Mutating a minibinder against the carbon starvation induced regulator

The target is the carbon starvation induced regulator from Burkholderiales.

Target sequence, possibly one domain of the protein: MANDTSSSAASLTTLAFRRLRADIISGDLRPGERLRIQVLVERYGIGATAIRESLSRLSSDGLVEFQEQRGFCVAPVSREELLDLTKTRIALEGMALRLAMENGSLEWESKVVSNFHRLSKTPLPTSPELFAEWFGAHSVFHESLLEGCESPTLLHLCRLLREKLARYHNLSVRNTTIENRDAMTEHKKLMEAVVARDAEMGQRLVAEHFSKSAQLVLVEFDKAFPSKAGKPGTRAEVAG

Starting binder sequence: VEDEDDDDDDDADADLLAAALKVFKRLRKDLKKKRRKKGGKKKGKSKKEEKEEEEKLARFMIHNYPFL

Co-folded model of the target and the binder:
């Protein structure tokens, strides 16, 4: 009833942006779906000016597309984009980790070790509350690995890629695919490479970690978004 | 005092969590749906068996969510 948002337009735009982003990344707003301003006003209870500005910000991030005379739509998905994003993420995060190990302080290194320890002690996420705790510890660990690079631009680009790939994962994940994977050991090896300042090992571990993740997602993506054999996935194959 | 606007990347983590929670809740709901179909009887499944199923989903999530 008294859904009184912030007293500033910037806060309303930020609120709309965050809710839209979460819905796009979760897949609740489906790839290729048209984003009609009036519908979004009703969905979120936020004015059209804030909605439009938020869609423009999301378009800059590549989560939304603007098409002359059609307006905004959720960015489409494709097998080709998933592979390209994965390759790019491996390259950028590998670079960030190498820079972090070359330039990072002992304080940075100690933070990585501490964050891995916290992640390793986080309870199994058997409830939404425990999942949020695990997700937070996991995110903090991964972010701390890269923070020693001391490049806000590189960190921003890495986060953008993480967002875009999270959407692919969320659209694809099912509990019917079981892999014999031990992600905690993968995280431990990354932490150990940091402590040893072994940049070549760290870069290889990053590539292996994300390649395994992408392979799991790709299998489920192909089932969820089937295409004819050999057909490129760059077109708007989801929406009309 | 509100969150600072220059912390947009930290807000991105919160938004990723919100999206991941929707997926987690969907998978848990699907697991509960399967449990009702197979054994919705009184005492058809012990609390031990329900806990084991939730732990299996949790392990699936942590091993398949490192991408995020």
């Amino acid at each position: 009833m008294a859904n009184d948002t912030s007293s500033s337009a910037a806060s309303l735009t930020t609120l709309a942006f965050r809710r839209l982003r979460a819905d796009i990344i979760s897949g609740d707003l489906r790839p290729g779906e048209r984003l009609r301003i009036q519908v979004l006003v009703e969905r979120y209870g936020i004015g059209a000016t804030a909605i439009r500005e938020s869609l423009s910000r999301l378009s800059s991030d590549g989560l939304v597309e603007f098409q002359e005379q059609r307006g905004f739509c959720v960015a489409p998905v494709s097998r080709e984009e998933l592979l390209d994003l994965t390759k790019t993420r491996i390259a950028l995060e590998g670079m960030a980790l190498r820079l972090a190990m070359e330039n990072g302080s002992l304080e940075w290194e100690s933070k990585v070790v501490s964050n891995f320890h916290r992640l390793s002690k986080t309870p199994l996420p058997t409830s939404p509350e425990l999942f949020a705790e695990w997700f937070g510890a996991h995110s903090v660990f991964h972010e701390s690995l890269l923070e020693g690079c001391e490049s806000p631009t590189l960190l921003h680009l890495c986060r953008l890629l993480r967002e875009k790939l999270a959407r692919y994962h969320n659209l694809s994940v099912r509990n019917t695919t079981i892999e014999n994977r031990d992600a905690m050991t993968e995280h431990k090896k990354l932490m150990e490479a940091v402590v040893a300042r072994d940049a070549e090992m760290g870069q290889r571990l990053v590539a292996e970690h994300f390649s395994k993740s992408a392979q799991l997602v790709l299998v489920e993506f192909d089932k969820a978004f089937p295409s004819k054999a050999g057909k490129p996935g760059t077109r708007a194959e989801v929406a009309g | 005092v509100e969150d600072e606007d220059d912390d947009d990347d930290d807000d991105a983590d919160a938004d990723l969590l919100a999206a991941a929670l929707k997926v987690f809740k969907r998978l848990r709901k699907d697991l509960k749906k399967k449990r009702r179909k197979k054994g919705g009887k009184k005492k058809g499944k012990s609390k031990k068996e329900e806990k084991e199923e939730e732990e299996k989903l949790a392990r699936f999530m942590i091993h398949n969510y490192p991408f995020l």

All structures and effects on binding described here are computed rather than measured, and reflect how a structure prediction model judges the interface.

With R to T at position 28 and P to L at position 66, the binder's predicted hold on the target is essentially unchanged. Position 28 gives up only glancing contacts. Where P66 merely grazes the target, L66 rests against target A183 and H187, and its backbone hydrogen bonds to H138 and H187. Binder H63 meanwhile loses a hydrogen bond, so gains and losses may cancel. The starting design remains the incumbent, the best design so far and the basis for each new variant.

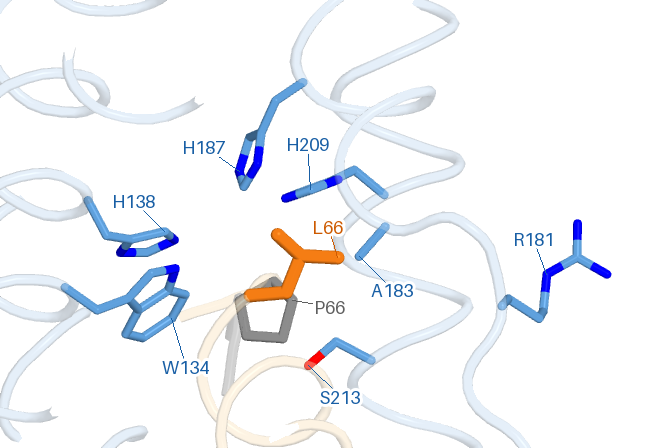
P to L at position 66 near target H138, A183 and H187, with the old side chain gray, the new one orange and target residues blue. These views use one predicted model apiece and draw its polar contacts as dashes; the discussion ignores those that don't recur across predictions.

Combining L to Y at position 21 with F to Y at position 67 is expected to lower affinity for the target. Binder L21 touches target P128 and F131, whereas Y21 keeps only P128. Y67 gains a hydrogen bond to target R181 but loses the backbone hydrogen bond that F67 makes to target R89. Either larger side chain could be at fault, and both are discarded.

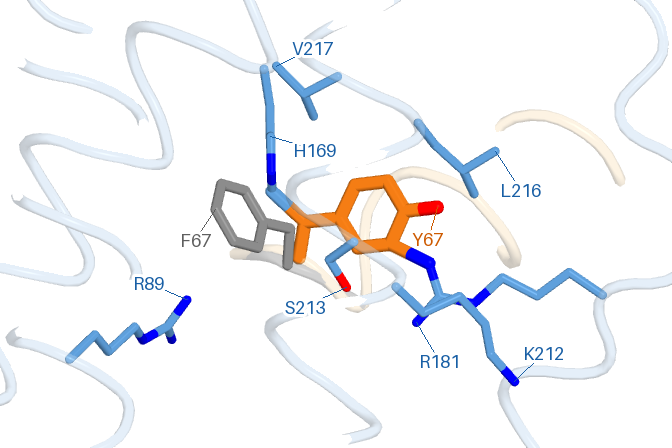
F to Y at position 67, with target R89, H169, R181 and S213.

As for D to N at position 10 together with E to Q at position 55, predicted binding is unaffected. Both mutations replace an acid with a neutral amide. Position 10 has no lasting contact in either form, and position 55 leans on target L124 in both, suggesting that neither charge is needed. The incumbent stays.

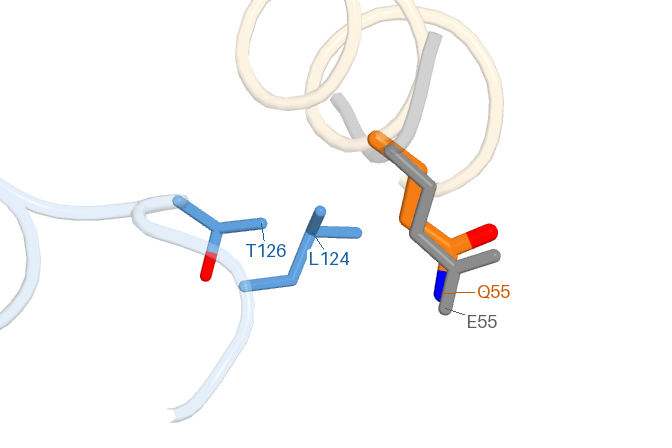
E to Q at position 55, beside target L124 and T126.

With L to Q at position 17 and F to G at position 24, the modelled hold loosens sharply. In the incumbent, L17 lies against target F131, A132 and F135, while F24 covers target P125, S127, P128 and F131. The variant cannot be placed reliably on the target, so its contacts are unknown. A polar glutamine and a helix-weakening glycine probably dismantle this nonpolar face of the binder, though their effects cannot be separated. Neither is kept.

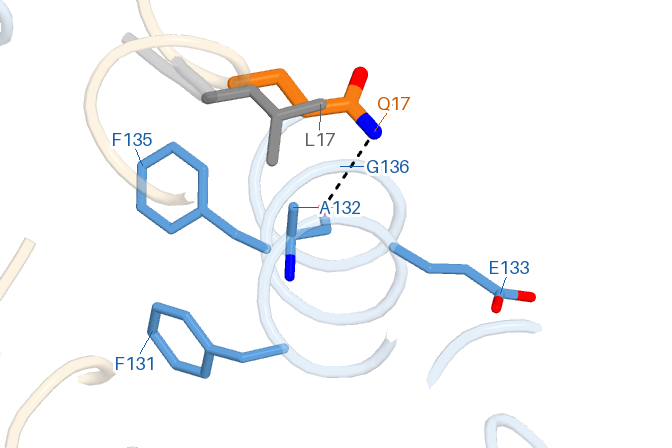
L to Q at position 17, with target F131, A132 and F135.

D to P at position 6 in the binder is expected to leave affinity intact. Neither residue makes a stable target contact from this loop, and losing the contact between binder D9 and target R159 appears to cost little. The incumbent is retained.

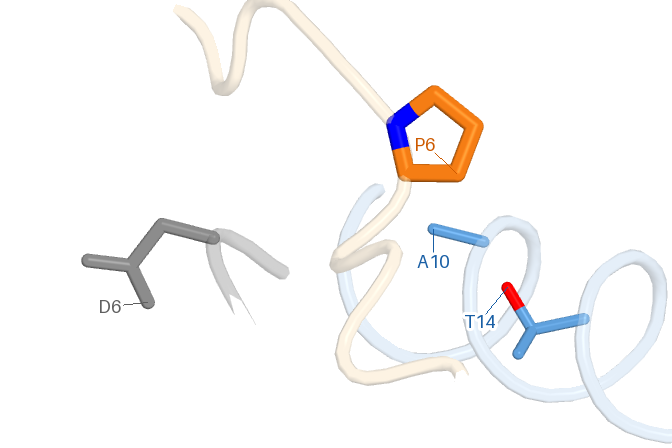
D to P at position 6, with target A10 and T14 and the old binder overlaid on the new pose.

In the case of D to T at position 15, computed binding stays about the same. D15, in the binder's first helix, forms salt bridges with target R18 and R21, while T15 simply sits against target R21 and A22. Salt bridges often yield little net benefit because the charges must shed water to pair, which may apply here. The mutation is not adopted.

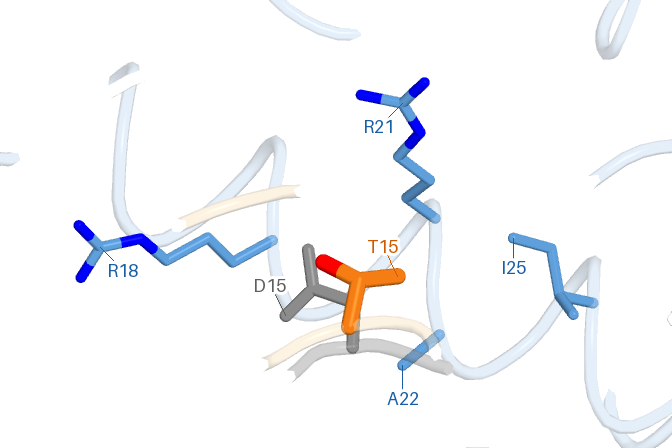
D to T at position 15, with target R18, R21 and A22.

With D to K at position 11, the predicted hold hardly changes. D11 only brushes target R18, whereas lysine settles against it. Both lysine and arginine are positive, so repulsion may offset the closer contact. The incumbent keeps its aspartate.

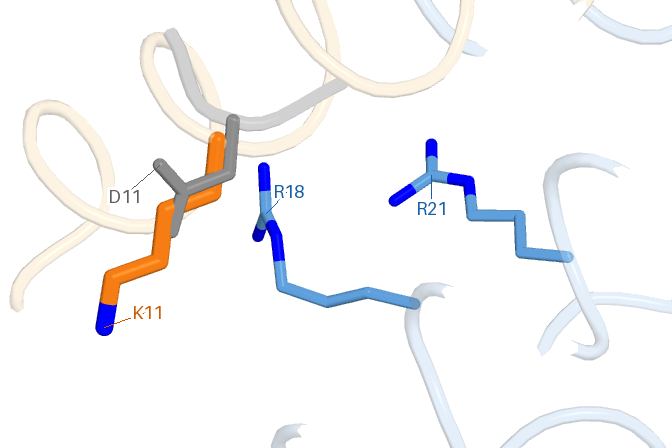
D to K at position 11, near target R18 and R21.

Pairing H to Q at position 63 with P to D at position 66 is expected to raise affinity. Both sit near the end of the binder's second helix. H63 touches target D182 and hydrogen bonds to the backbone of A183, whereas Q63 bonds to the backbone of target T177 and E179 and rests on I178.

D66 replaces proline's faint contacts with a salt bridge to target R181, a hydrogen bond to H187 and a backbone hydrogen bond to H138, despite lying near the target's negative E186. The earlier L66 also bonds to H138 without a predicted gain, so the new polar side-chain interactions are a plausible explanation, although neither mutation is tested alone. This variant becomes the incumbent.

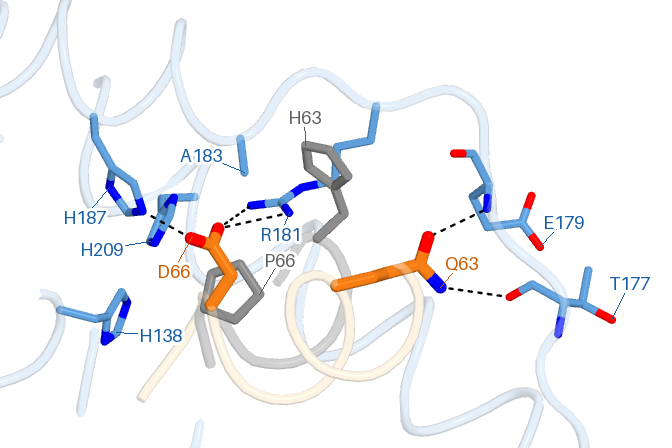
H to Q at position 63 and P to D at position 66, with target H138, T177, E179, R181 and H187.

On the matter of F to G at position 67, predicted binding improves. The phenylalanine contacts target R181, H209, K212, S213 and L216. Glycine surrenders all of these and keeps just the backbone hydrogen bond to target R89, while binder Y65 gains contact with target H169. The contacts alone do not explain the improvement, but a small, flexible residue may let the binder's tail settle with less strain. G67 joins Q63 and D66 in the incumbent.

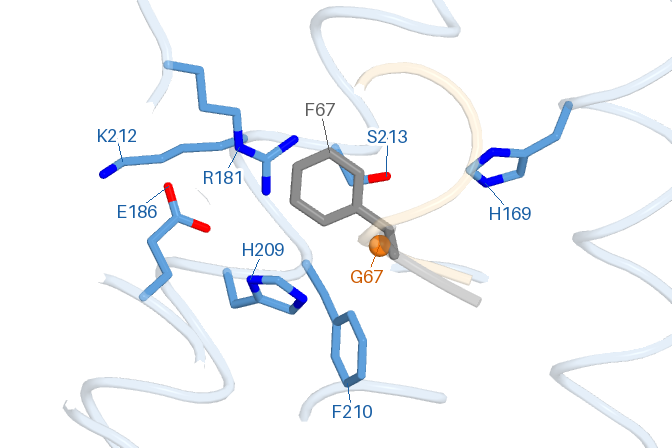
F to G at position 67, with target H169, R181, H209 and S213.

With A to G at position 58, the modelled hold is much the same. Alanine's methyl group nestles against L124, P125 and T126 in a target loop, while glycine only skims the first two. The methyl seems dispensable, but removing it brings no clear advantage, and A58 stays.

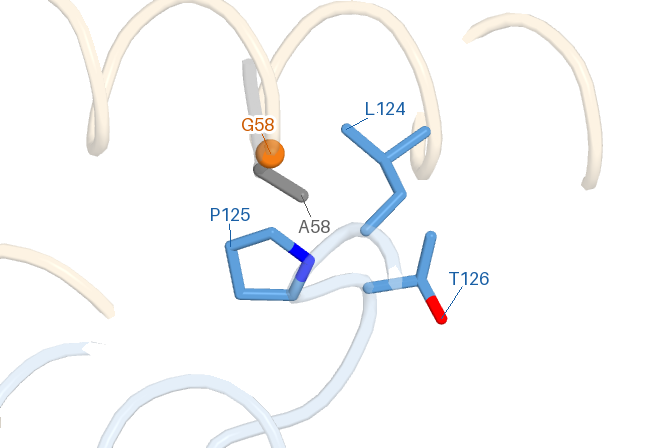
A to G at position 58, beside target L124, P125 and T126.

N to M at position 64 is expected to leave affinity about where it is. Methionine keeps the hydrogen bond from the binder backbone to target H169, and trades asparagine's side-chain bond for contacts with target V173, L216, V217 and E220. However, binder L17 and Y65 lose contact with target F131, and Y65 also with F135, which may cancel any benefit. The incumbent stands.

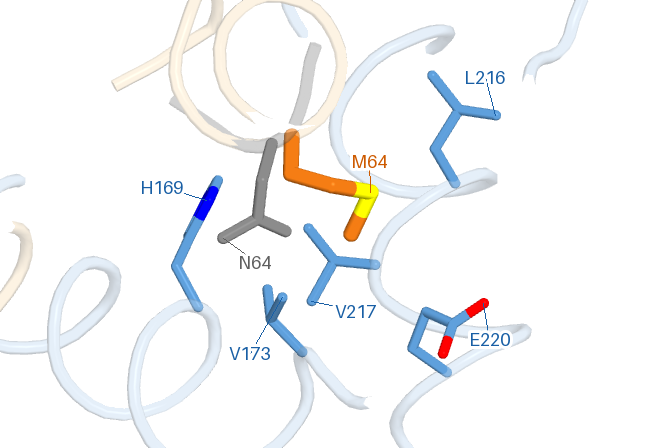
N to M at position 64, with target H169, V173, L216 and V217.

As for A to D at position 58, predicted binding suffers greatly. Aspartate still touches target P125 and T126, but both it and binder E55 lose target L124. New polar contacts elsewhere, including a salt bridge from binder R26 to target D28, do not compensate. Since glycine is tolerated here, the likely problem is a larger, charged group pressed against a mostly nonpolar loop with no countercharge. The mutation is rejected.

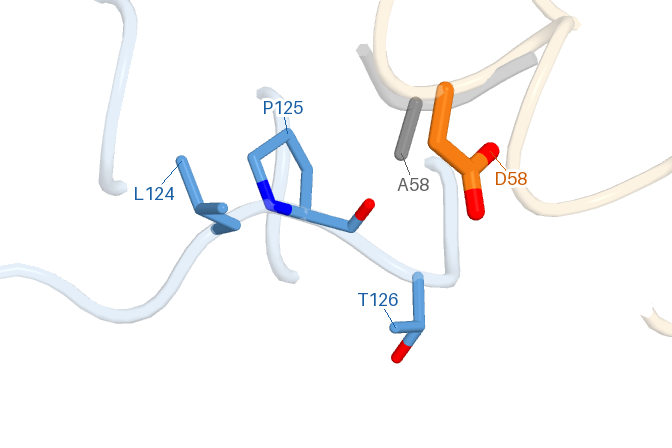
A to D at position 58, beside target L124, P125 and T126.

With E to D at position 4 and D to R at position 13, the computed hold is about equal to the incumbent's. Position 4 has no regular partner either way. D13 pairs with target R162 while lying near the like-charged E143, whereas R13 pairs with E143 and touches target S139. Exchanging one salt bridge for another appears to be an even trade, and neither mutation is carried forward.

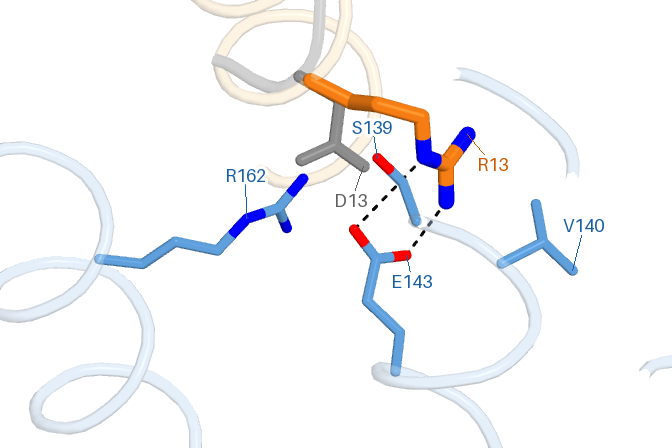
D to R at position 13, with target S139, E143 and R162.

K to V at position 22 together with A to M at position 58 is expected to lower affinity. Valine replaces lysine's salt bridges to target D23 and D28 with a contact on S26. Methionine leaves target L124 and reaches S127 and F131, while binder A20, L21 and F24 lose their respective contacts with target F135, F131 and S127. Crowding by methionine, the lost charge, or both could be responsible. The incumbent is unchanged.

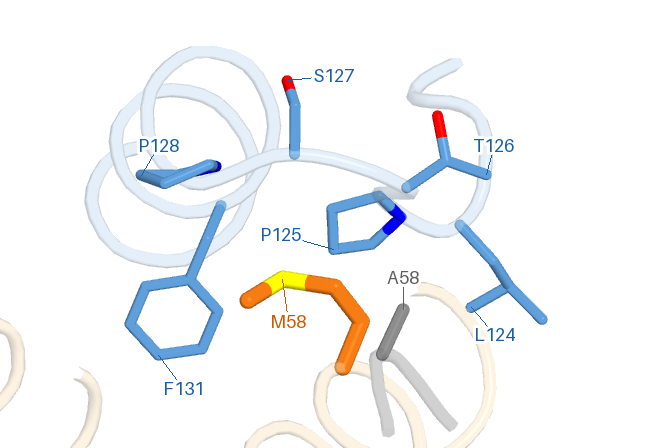
A to M at position 58, with target L124, P125, S127 and F131.

In the case of D to P at position 6 combined with F to I at position 60, modelled binding is unaffected. Position 6 again makes no lasting contact. F60 lies on target V173, T176 and I178, while isoleucine keeps I178 and picks up N175, suggesting that a smaller nonpolar side chain can serve. Neither mutation is retained.

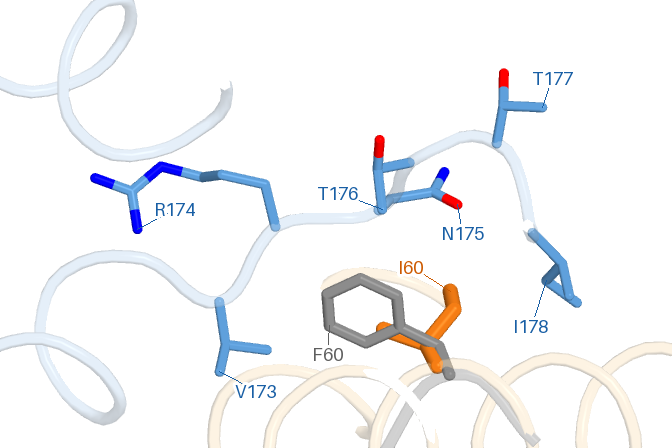
F to I at position 60, with target V173, N175, T176 and I178.

With D to A at position 9, the predicted hold is essentially unchanged. Both residues only graze target R159, so there is probably little interaction to lose. The incumbent keeps D9.

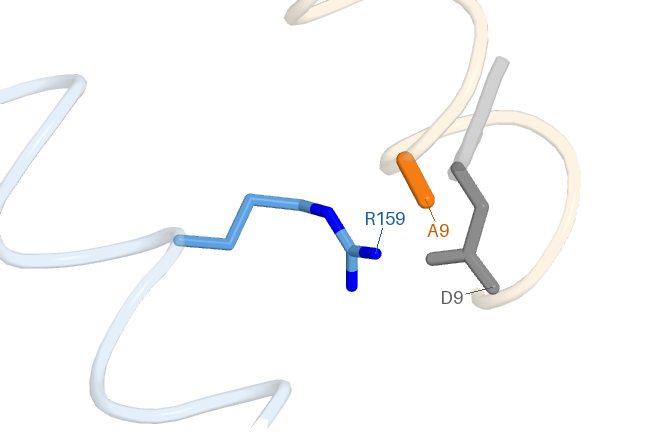
D to A at position 9, near target R159.

The best design overall carries H to Q at position 63, P to D at position 66 and F to G at position 67. It is predicted to bind far better than the starting design, and its interface is modelled with confidence.

Final binder sequence: VEDEDDDDDDDADADLLAAALKVFKRLRKDLKKKRRKKGGKKKGKSKKEEKEEEEKLARFMIQNYDGL

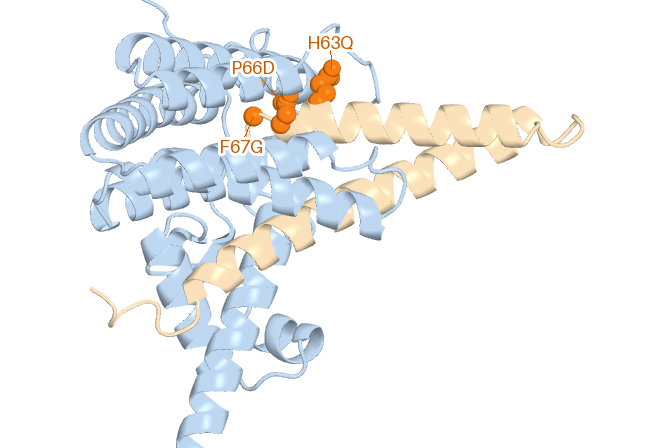
The final complex, with the target pale blue, the binder pale orange and the side chains that differ from the start as orange spheres.

The predictions favor a binder whose first helix presents a nonpolar face, built from L16, L17, A20, L21 and F24, to the region around target P128, F131 and F135. Stripping that character from positions 17 and 24 together is strongly disfavored. The charges tested from positions 6 to 15 seem to matter little, even where they form salt bridges.

In the second helix, the predictions favor a small, uncharged residue at position 58, facing target L124 to T126. Aspartate should be avoided there, and possibly bulk as well. Position 60 accepts either nonpolar residue tried, while M61, I62 and Y65 contact the target's aromatic residues but remain untested.

The predicted gains come at the binder's far end. There the favored combination is glutamine at 63 to hydrogen bond with the target backbone and aspartate at 66 to pair with target R181, followed at 67 by glycine, which preserves the backbone bond to target R89 without the bulk of an aromatic ring.